# Designing a nanobody against ribosomal protein uL13

The target is bacterial large ribosomal subunit protein uL13: MKTAVQRKVEVIDAADAPLGRLASRAAVLLIGKHKANYAPNADAGDFVHIKNAAKIKLTGKKRQQKVYKWYTGYQGGLRTEPLKSVIAKSPAEVIKKAVKNMLPKNTFQTPRLRRLRITD

The starting nanobody, numbered sequentially along its chain, is: QVQLQESGGGLVQPGGSLRLSCAASGSSIRFYDMGWYRQDPGKGRELVALIMDDGSAHYAGSVKGRFTISRDNAKNTVYLEMSSLKPEDTAVYYCNAVRQLGDFDDDEFWGQGTQVTVSS

Folding the sequences together gives this model.
């Protein structure tokens, strides 16, 4: 009988945290690289709760002027919106996208994102 | 589609116990990850406990060993059994339901909250 994976709930405070550092730390915890029993072929990552999401820090002039781009699937469907505006509307979406971009693209990515919780 | 109504809050002395209930309507909670959060005035919501759709339960470190989350899909209800209550557990407690349909295609619903007050 296999032993169940032990998963902690890790908390990260987003207040005044640079987006990239916040996302990188969340990714490490979701992957489980901080654990002594880490193995690349097993998903022993933790739950991660990011609080105060609306208070994240934009750093650098280029990041503050950056536009958030996505494709809608329609002809001519590339959309852009200033990163500052997206953060004001949906800080959780911005953080989750940054975290996803730092996760390996394998069968563990979806379960890892499912363990991510983001609140204001 | 999913509406959540918490109940069972109240005033209790330190060391006491309470059982919170979260009754869901509109849709079955069977495919949802359910959770309890709590919030002090002027602060962000803090994750307390999660119960995944497969029944696995996970707790914030501050409540582990004292609180138990459970679900009864047949009654469409989630519970939080709270014991050894401390004054720092005083907060409004919110029920949460999340169904991840894709990486960024989540259904998320919140209840109205129930007050728990722990004081002598």
């Amino acid at each position: 009988m296999k032993t169940a994976v032990q998963r902690k709930v890790e908390v990260i405070d987003a207040a005044d945290a640079p987006l990239g550092r916040l996302a990188s730390r969340a990714a490490v915890l979701l992957i489980g690289k901080h654990k002594a029993n880490y193995a690349p072929n097993a998903d022993a990552g933790d739950f991660v709760h990011i609080k105060n999401a609306a208070k994240i820090k934009l750093t650098g002039k280029k990041r503050q002027q950056k536009v958030y781009k996505w494709y809608t699937g329609y002809q001519g469907g590339l959309r852009t919106e200033p990163l500052k505006s997206v953060i004001a509307k949906s800080p959780a979406e911005v953080i989750k996208k940054a975290v996803k971009n730092m996760l390996p693209k394998n069968t563990f990515q979806t379960p890892r994102l499912r363990r991510l919780r983001i609140t204001d | 589609q999913v509406q959540l109504q918490e109940s069972g809050g109240g005033l209790v002395q330190p060391g006491g116990s309470l059982r919170l209930s979260c009754a869901a309507s509109g849709s079955s909670i069977r495919f949802y990850d359910m959770g309890w959060y709590r919030q002090d005035p002027g602060k962000g919501r803090e994750l307390v406990a999660l119960i995944m759709d497969d029944g696995s339960a996970h707790y914030a470190g501050s409540v582990k060993g004292r609180f138990t989350i459970s679900r009864d899909n047949a009654k469409n209800t989630v519970y939080l059994e709270m014991s050894s209550l401390k004054p720092e557990d005083t907060a409004v407690y919110y029920c949460n339901a999340v169904r991840q349909l894709g990486d960024f295609d989540d259904d998320e619903f919140w209840g109205q909250g129930t007050q728990v007050t722990v004081s002598s």

All structures and binding changes here are computed predictions, and none has been checked by measurement.

1. L50D and D103H alter the starting nanobody, our first parent. Its Leu50 (CDR2) rests against target Phe47 and Arg117, while Asp103 (CDR3) makes a backbone hydrogen bond to target Lys96 and a salt bridge with Lys100. Predicted affinity decreases sharply. Asp50 pairs with Arg117 but leaves Phe47, and His103 shifts to target Trp70 and Glu93. The new polar contacts apparently cannot replace the lost ones.

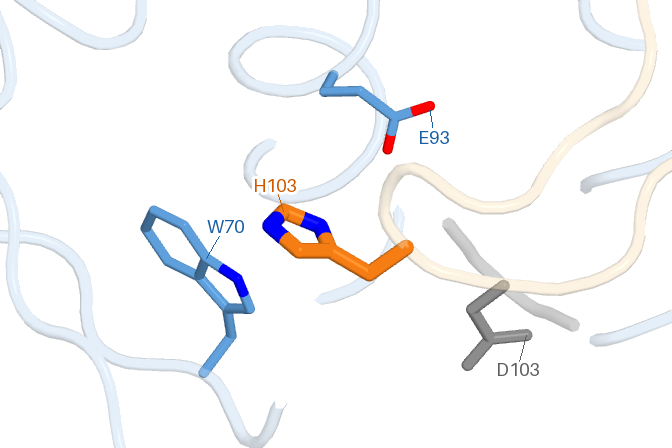
D103H near target Trp70 and Glu93, with the old binder overlaid on the new pose (old side chain gray, new orange, target residues blue). The close-ups each come from a single predicted structure, whose polar contacts are dashed; only those that persist from model to model count as bonds in the text.

2. L50W and D103G replace the same leucine on target Phe47 and the same lysine-binding aspartate. The variant is expected to be a much weaker binder. Trp50 keeps leucine's partners and adds target Arg115, but Gly103 makes no lasting contact. The missing salt bridge or the bulky ring could be responsible.

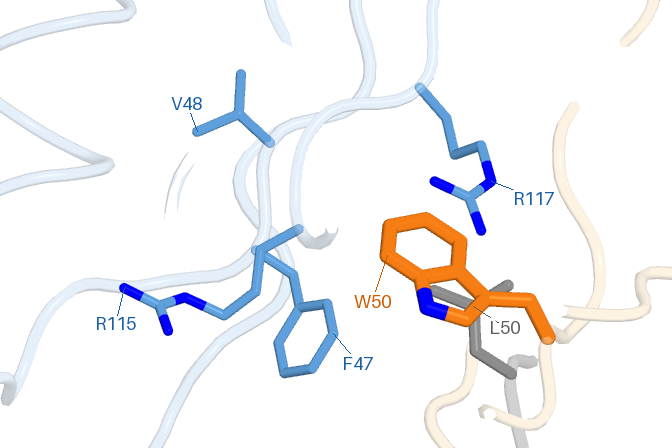
L50W with target Phe47, Arg115 and Arg117.

3. M52E changes a CDR2 methionine lying on target Phe47, and Q100Y a CDR3 glutamine lying against target Arg114. Computed binding goes down steeply. Both new residues keep those partners, so the contacts offer little explanation, although a carboxylate probably suits an aromatic surface less well than methionine does.

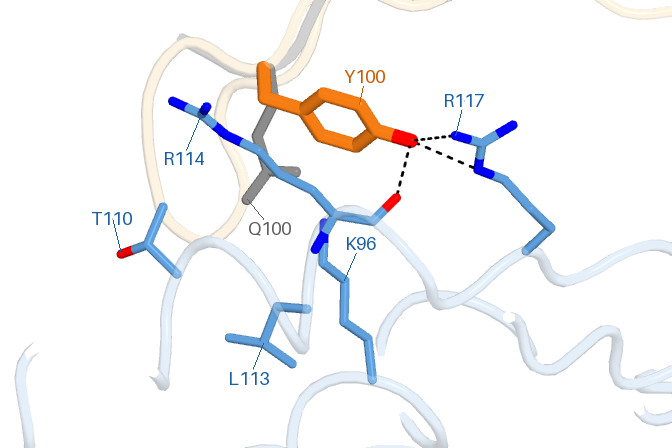
Q100Y among target Lys96, Leu113, Arg114 and Arg117.

4. L50P is paired with F104D. The parent's Leu50 touches target Phe47 and Arg117, and its Phe104 (CDR3) lies along Lys96, Lys97 and Lys100 in a target helix. Predicted affinity increases, and this variant becomes the parent. Pro50 contacts target Val9 and Phe47, and binder Leu47 also reaches Val9. Asp104 only grazes Lys96, and several contacts disappear, including binder Asp33's salt bridge to Arg117. A closer hydrophobic fit or extra negative charge near the lysines may outweigh these losses.

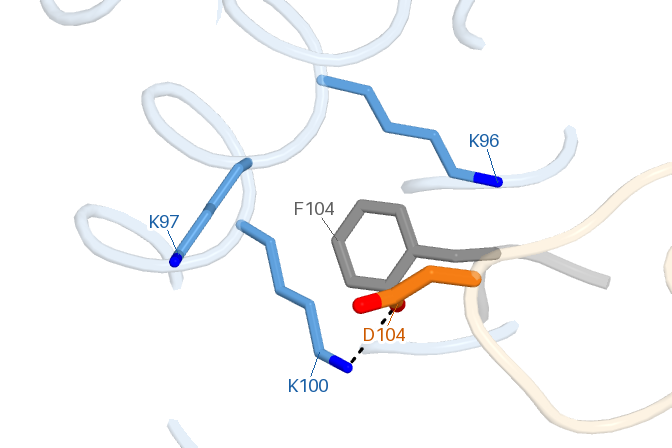
F104D beside target Lys96, Lys97 and Lys100.

5. P50Y and H58W both fall in CDR2, where Pro50 sits on target Val9 and Phe47, and His58 on Arg7 and Phe47. The variant is far less likely to bind, by the model, and no reliable complex emerges. Two large rings may overcrowd the space around Phe47.

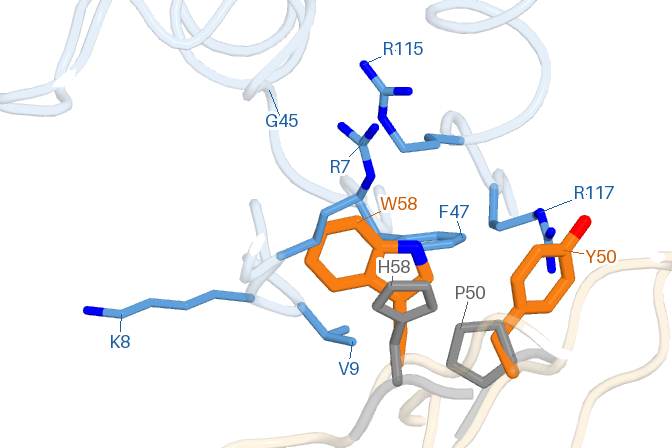
P50Y and H58W overlaid on the parent's pose, near target Arg7, Val9 and Phe47.

6. M52Q and H58D replace two binder residues that share target Phe47, with Met52 also touching Arg114 and His58 touching Arg7. Computed binding goes down. Gln52 hydrogen-bonds to Arg117 and the Arg114 backbone, and Asp58 adds target Lys8, while both stay on Phe47. Covering that ring with more polar groups may cost more than the new bonds return.

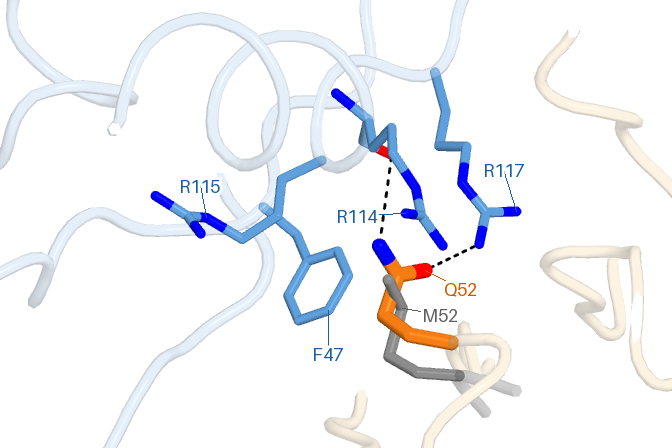
M52Q with target Phe47, Arg114 and Arg117.

7. P50L restores leucine in place of the proline on target Val9 and Phe47. Q100D replaces a glutamine that leans on target Arg114 and hydrogen-bonds to the Leu113 backbone. The expected result is a weaker binder. Leu50 regains Arg117, but the Val9 contacts vanish and Asp100 finds no stable partner. Aspartate is shorter and lacks glutamine's donor amide, which may contribute.

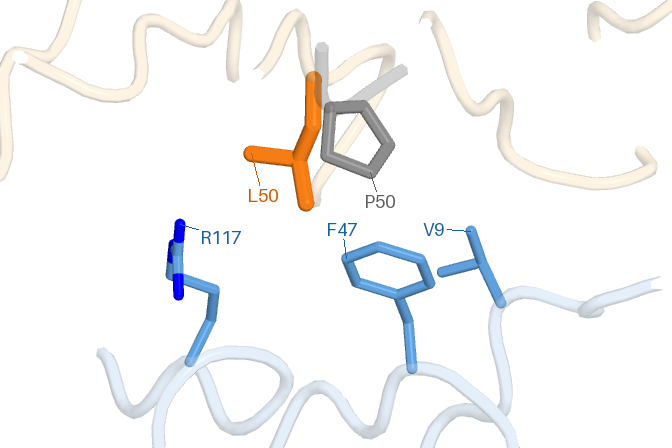
P50L with target Val9, Phe47 and Arg117.

8. D53T and D104N each remove a negative charge from the binder. Asp53 (CDR2) forms a salt bridge with target Arg114, whereas Asp104 only brushes Lys96. Predicted affinity is essentially unchanged, and the parent stays. Thr53 hydrogen-bonds to Arg114, Asn104 holds no contact, and binder Asp103 pairs with Lys100. A neutral hydrogen bond seems an adequate substitute at 53.

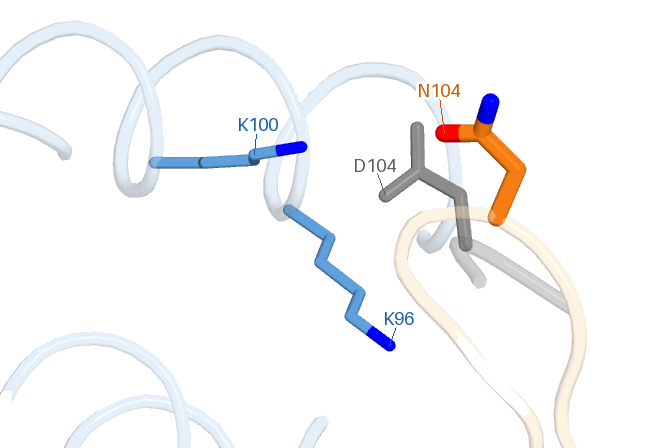
D104N near target Lys96 and Lys100.

9. D33Y replaces the CDR1 aspartate paired with target Arg114, and M52F the methionine touching Phe47 and Arg114. The model finds binding much less likely and cannot place the nanobody with confidence. Losing a salt bridge while adding bulk around the same arginine is a plausible cause.

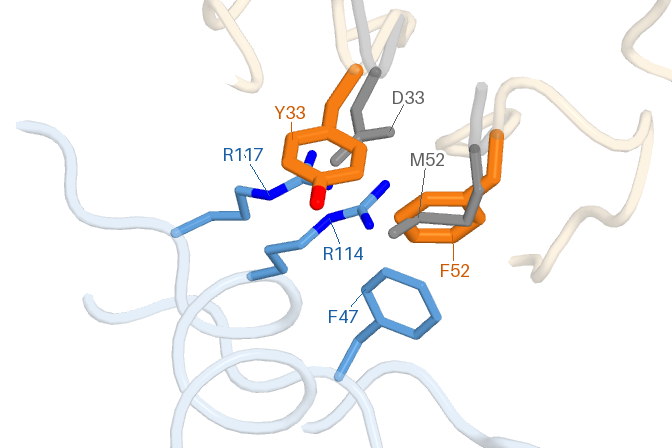
D33Y and M52F overlaid on the parent's pose, near target Phe47, Arg114 and Arg117.

10. D103S and D104Y change adjacent CDR3 aspartates, each in only glancing contact with target Lys96. Computed binding holds about level, so neither is kept. Ser103 makes a backbone hydrogen bond to Lys96 and another hydrogen bond to Lys100, while Tyr104 skims target Glu93 and Lys96. Negative charge appears dispensable here when other polar contacts form.

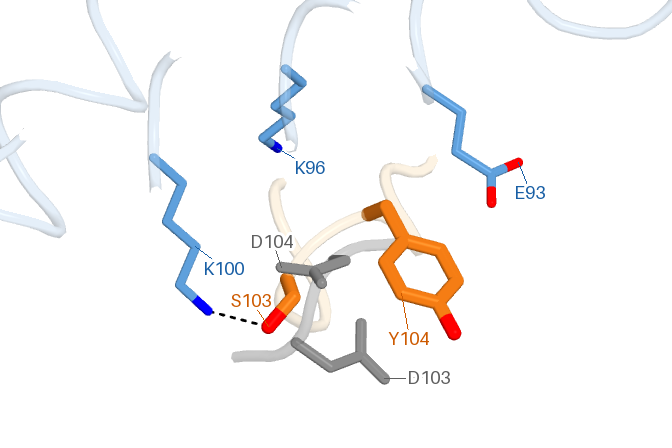
D103S and D104Y with target Glu93, Lys96 and Lys100.

11. P50F and H58W revisit the binder's proline on target Val9 and Phe47 and its histidine on Arg7 and Phe47. Predicted affinity decreases greatly, with no dependable binding pose. As in variant 5, crowding is a reasonable guess, but both variants contain Trp58, so the ring at 50 cannot be blamed alone.

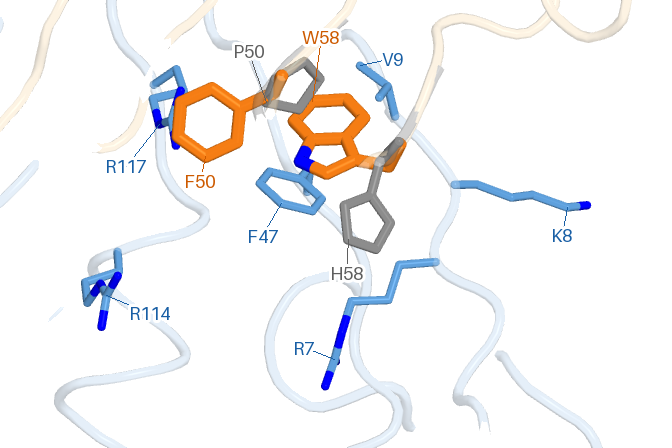
P50F and H58W overlaid on the parent's pose, near target Arg7, Val9 and Phe47.

12. P50V and D104A put small hydrophobic residues in place of the proline on target Val9 and Phe47 and the aspartate at the edge of Lys96. This variant is less likely to bind, by the model. Val50 keeps only Phe47, and Ala104 makes no consistent contact. Binder Asp33 and Asp103 gain salt bridges to Arg117 and Lys100, yet these apparently fail to make up for proline's fit.

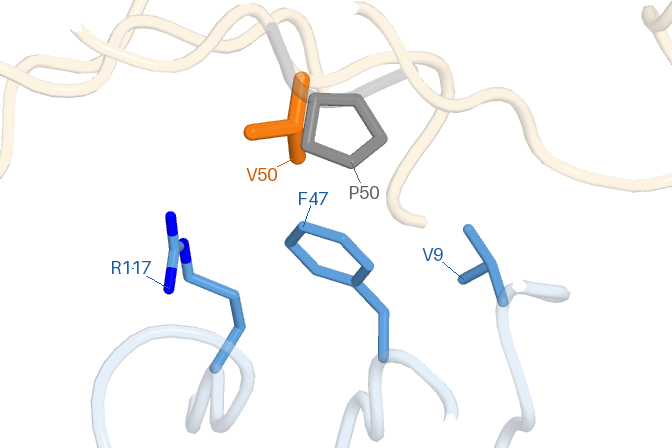
P50V with target Val9, Phe47 and Arg117.

13. M52Q comes with D104E, changing the methionine against target Phe47 and Arg114 and lengthening the acid that grazes Lys96. Computed binding goes down. Gln52 touches only Phe47, and Glu104 settles on nothing. Both variants carrying Gln52 fall behind, suggesting that methionine's flexible, nonpolar chain suits this spot better.

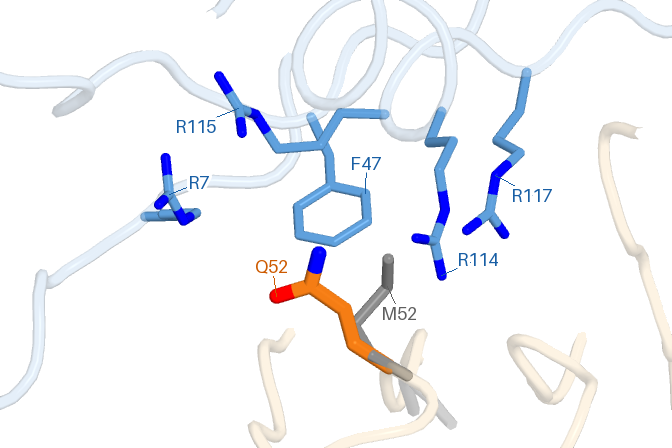
M52Q near target Phe47, Arg114 and Arg117.

14. D33E and D53R alter the two binder aspartates that form salt bridges with target Arg114. The variant is expected to be a far weaker binder. Glu33 hardly reaches Arg114 or Arg117, Arg53 puts a positive charge beside Arg114, and binder Met52 loses that arginine too. Trading both salt bridges for repulsion probably explains the drop.

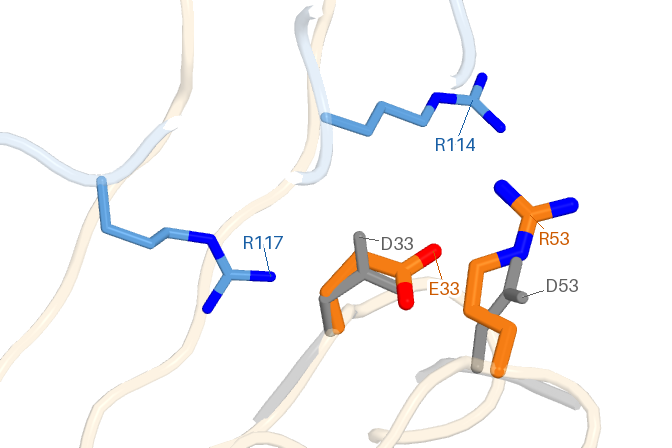
D33E and D53R with target Arg114 and Arg117.

15. P50I and D104L replace the proline on target Val9 and Phe47 and the aspartate just touching Lys96. Predicted affinity stays about the same, and the parent is retained. Ile50 contacts Phe47 and Arg117, Leu104 lies along target Lys96, Lys97 and Lys100, and binder Asp33 regains Arg117. This resembles the starting arrangement, and the restored contacts may offset proline's loss.

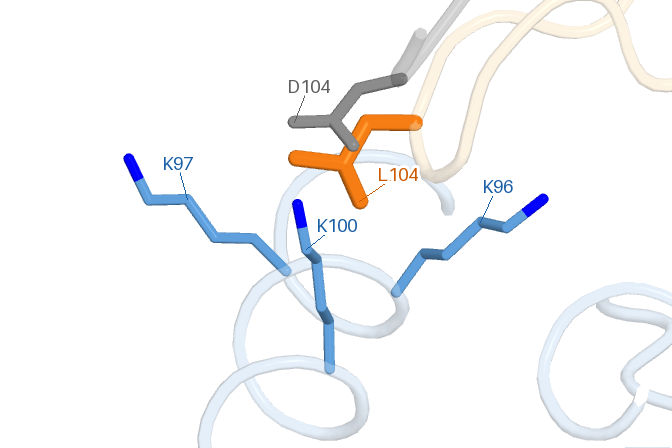
D104L alongside target Lys96, Lys97 and Lys100.

16. Y59D changes a CDR2 tyrosine that skims target Val9, and D106Y a CDR3 aspartate in a salt bridge with Lys96. Computed binding goes down by a wide margin. Asp59 remains peripheral, Tyr106 scarcely meets Lys96, and binder Gln100 slips off Arg114. The broken salt bridge is the likeliest cause, though removing Tyr59 could also unsettle the nanobody.

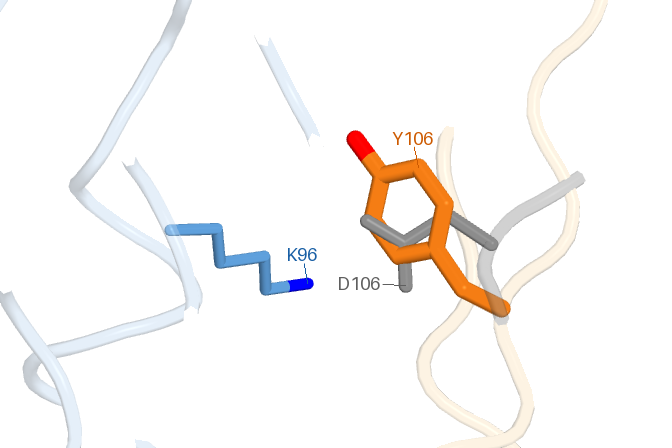
D106Y beside target Lys96.

17. H58T replaces the histidine on target Arg7 and Phe47, and V98L enlarges a CDR3 valine that barely reaches Arg117. The variant is expected to be a stronger binder and becomes the parent. Thr58 keeps histidine's partners and adds target Lys8, Leu98 rests against Arg117, and binder Asp103 pairs with Lys100. Threonine may fit the target loop more neatly, and leucine may fill a gap, but their contributions cannot be separated.

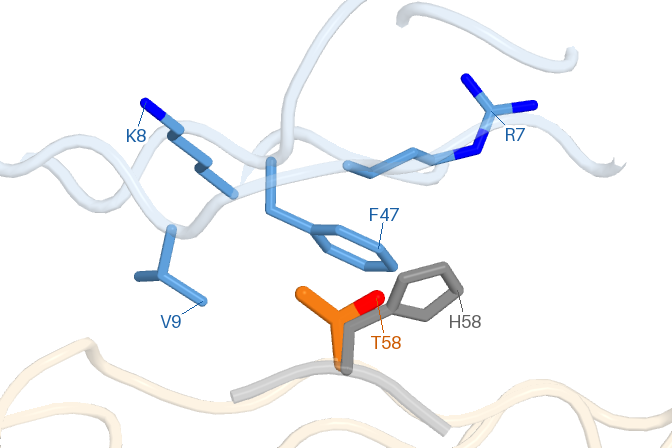
H58T with target Arg7, Lys8, Val9 and Phe47.

The best design overall is variant 17, which carries L50P, H58T, V98L and F104D. It is predicted to bind more strongly than the starting nanobody, with a confidently modelled interface.

Its sequence is: QVQLQESGGGLVQPGGSLRLSCAASGSSIRFYDMGWYRQDPGKGRELVAPIMDDGSATYAGSVKGRFTISRDNAKNTVYLEMSSLKPEDTAVYYCNALRQLGDDDDDEFWGQGTQVTVSS

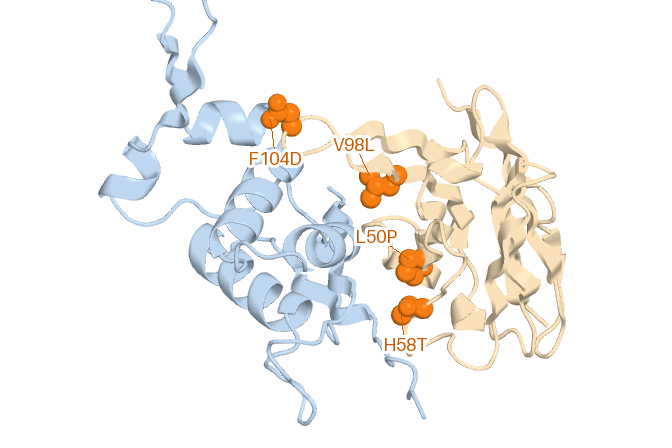
The final complex, with the target pale blue, the binder pale orange and the side chains that differ from the start as orange spheres.

The predictions favor a binder that covers the target's strands with modestly sized, uncharged side chains. Target Phe47 is central, met by Pro50, Met52 and Thr58. Framework Leu47 reaches target Val9, His49 and Arg117, Leu98 adds to the Arg117 contact, and framework Tyr37 and Trp110 rest on Thr119.

Around this patch, the model prefers acidic or hydrogen-bonding partners for the target's basic helical residues. Binder Asp33 and Asp53 pair with Arg114, Gln100 bonds to the Leu113 backbone, and Asp106 and Asp103 meet Lys96 and Lys100. Threonine at 53 and serine at 103 appear tolerable, and position 104 accepts varied chemistry.

The predictions argue against large aromatics at binder positions 50, 52 and 58, a polar replacement for Met52, positive charge facing target Arg114, and giving up Asp33, Gln100 or Asp106. Because substitutions always came in pairs, each of these preferences is an inference.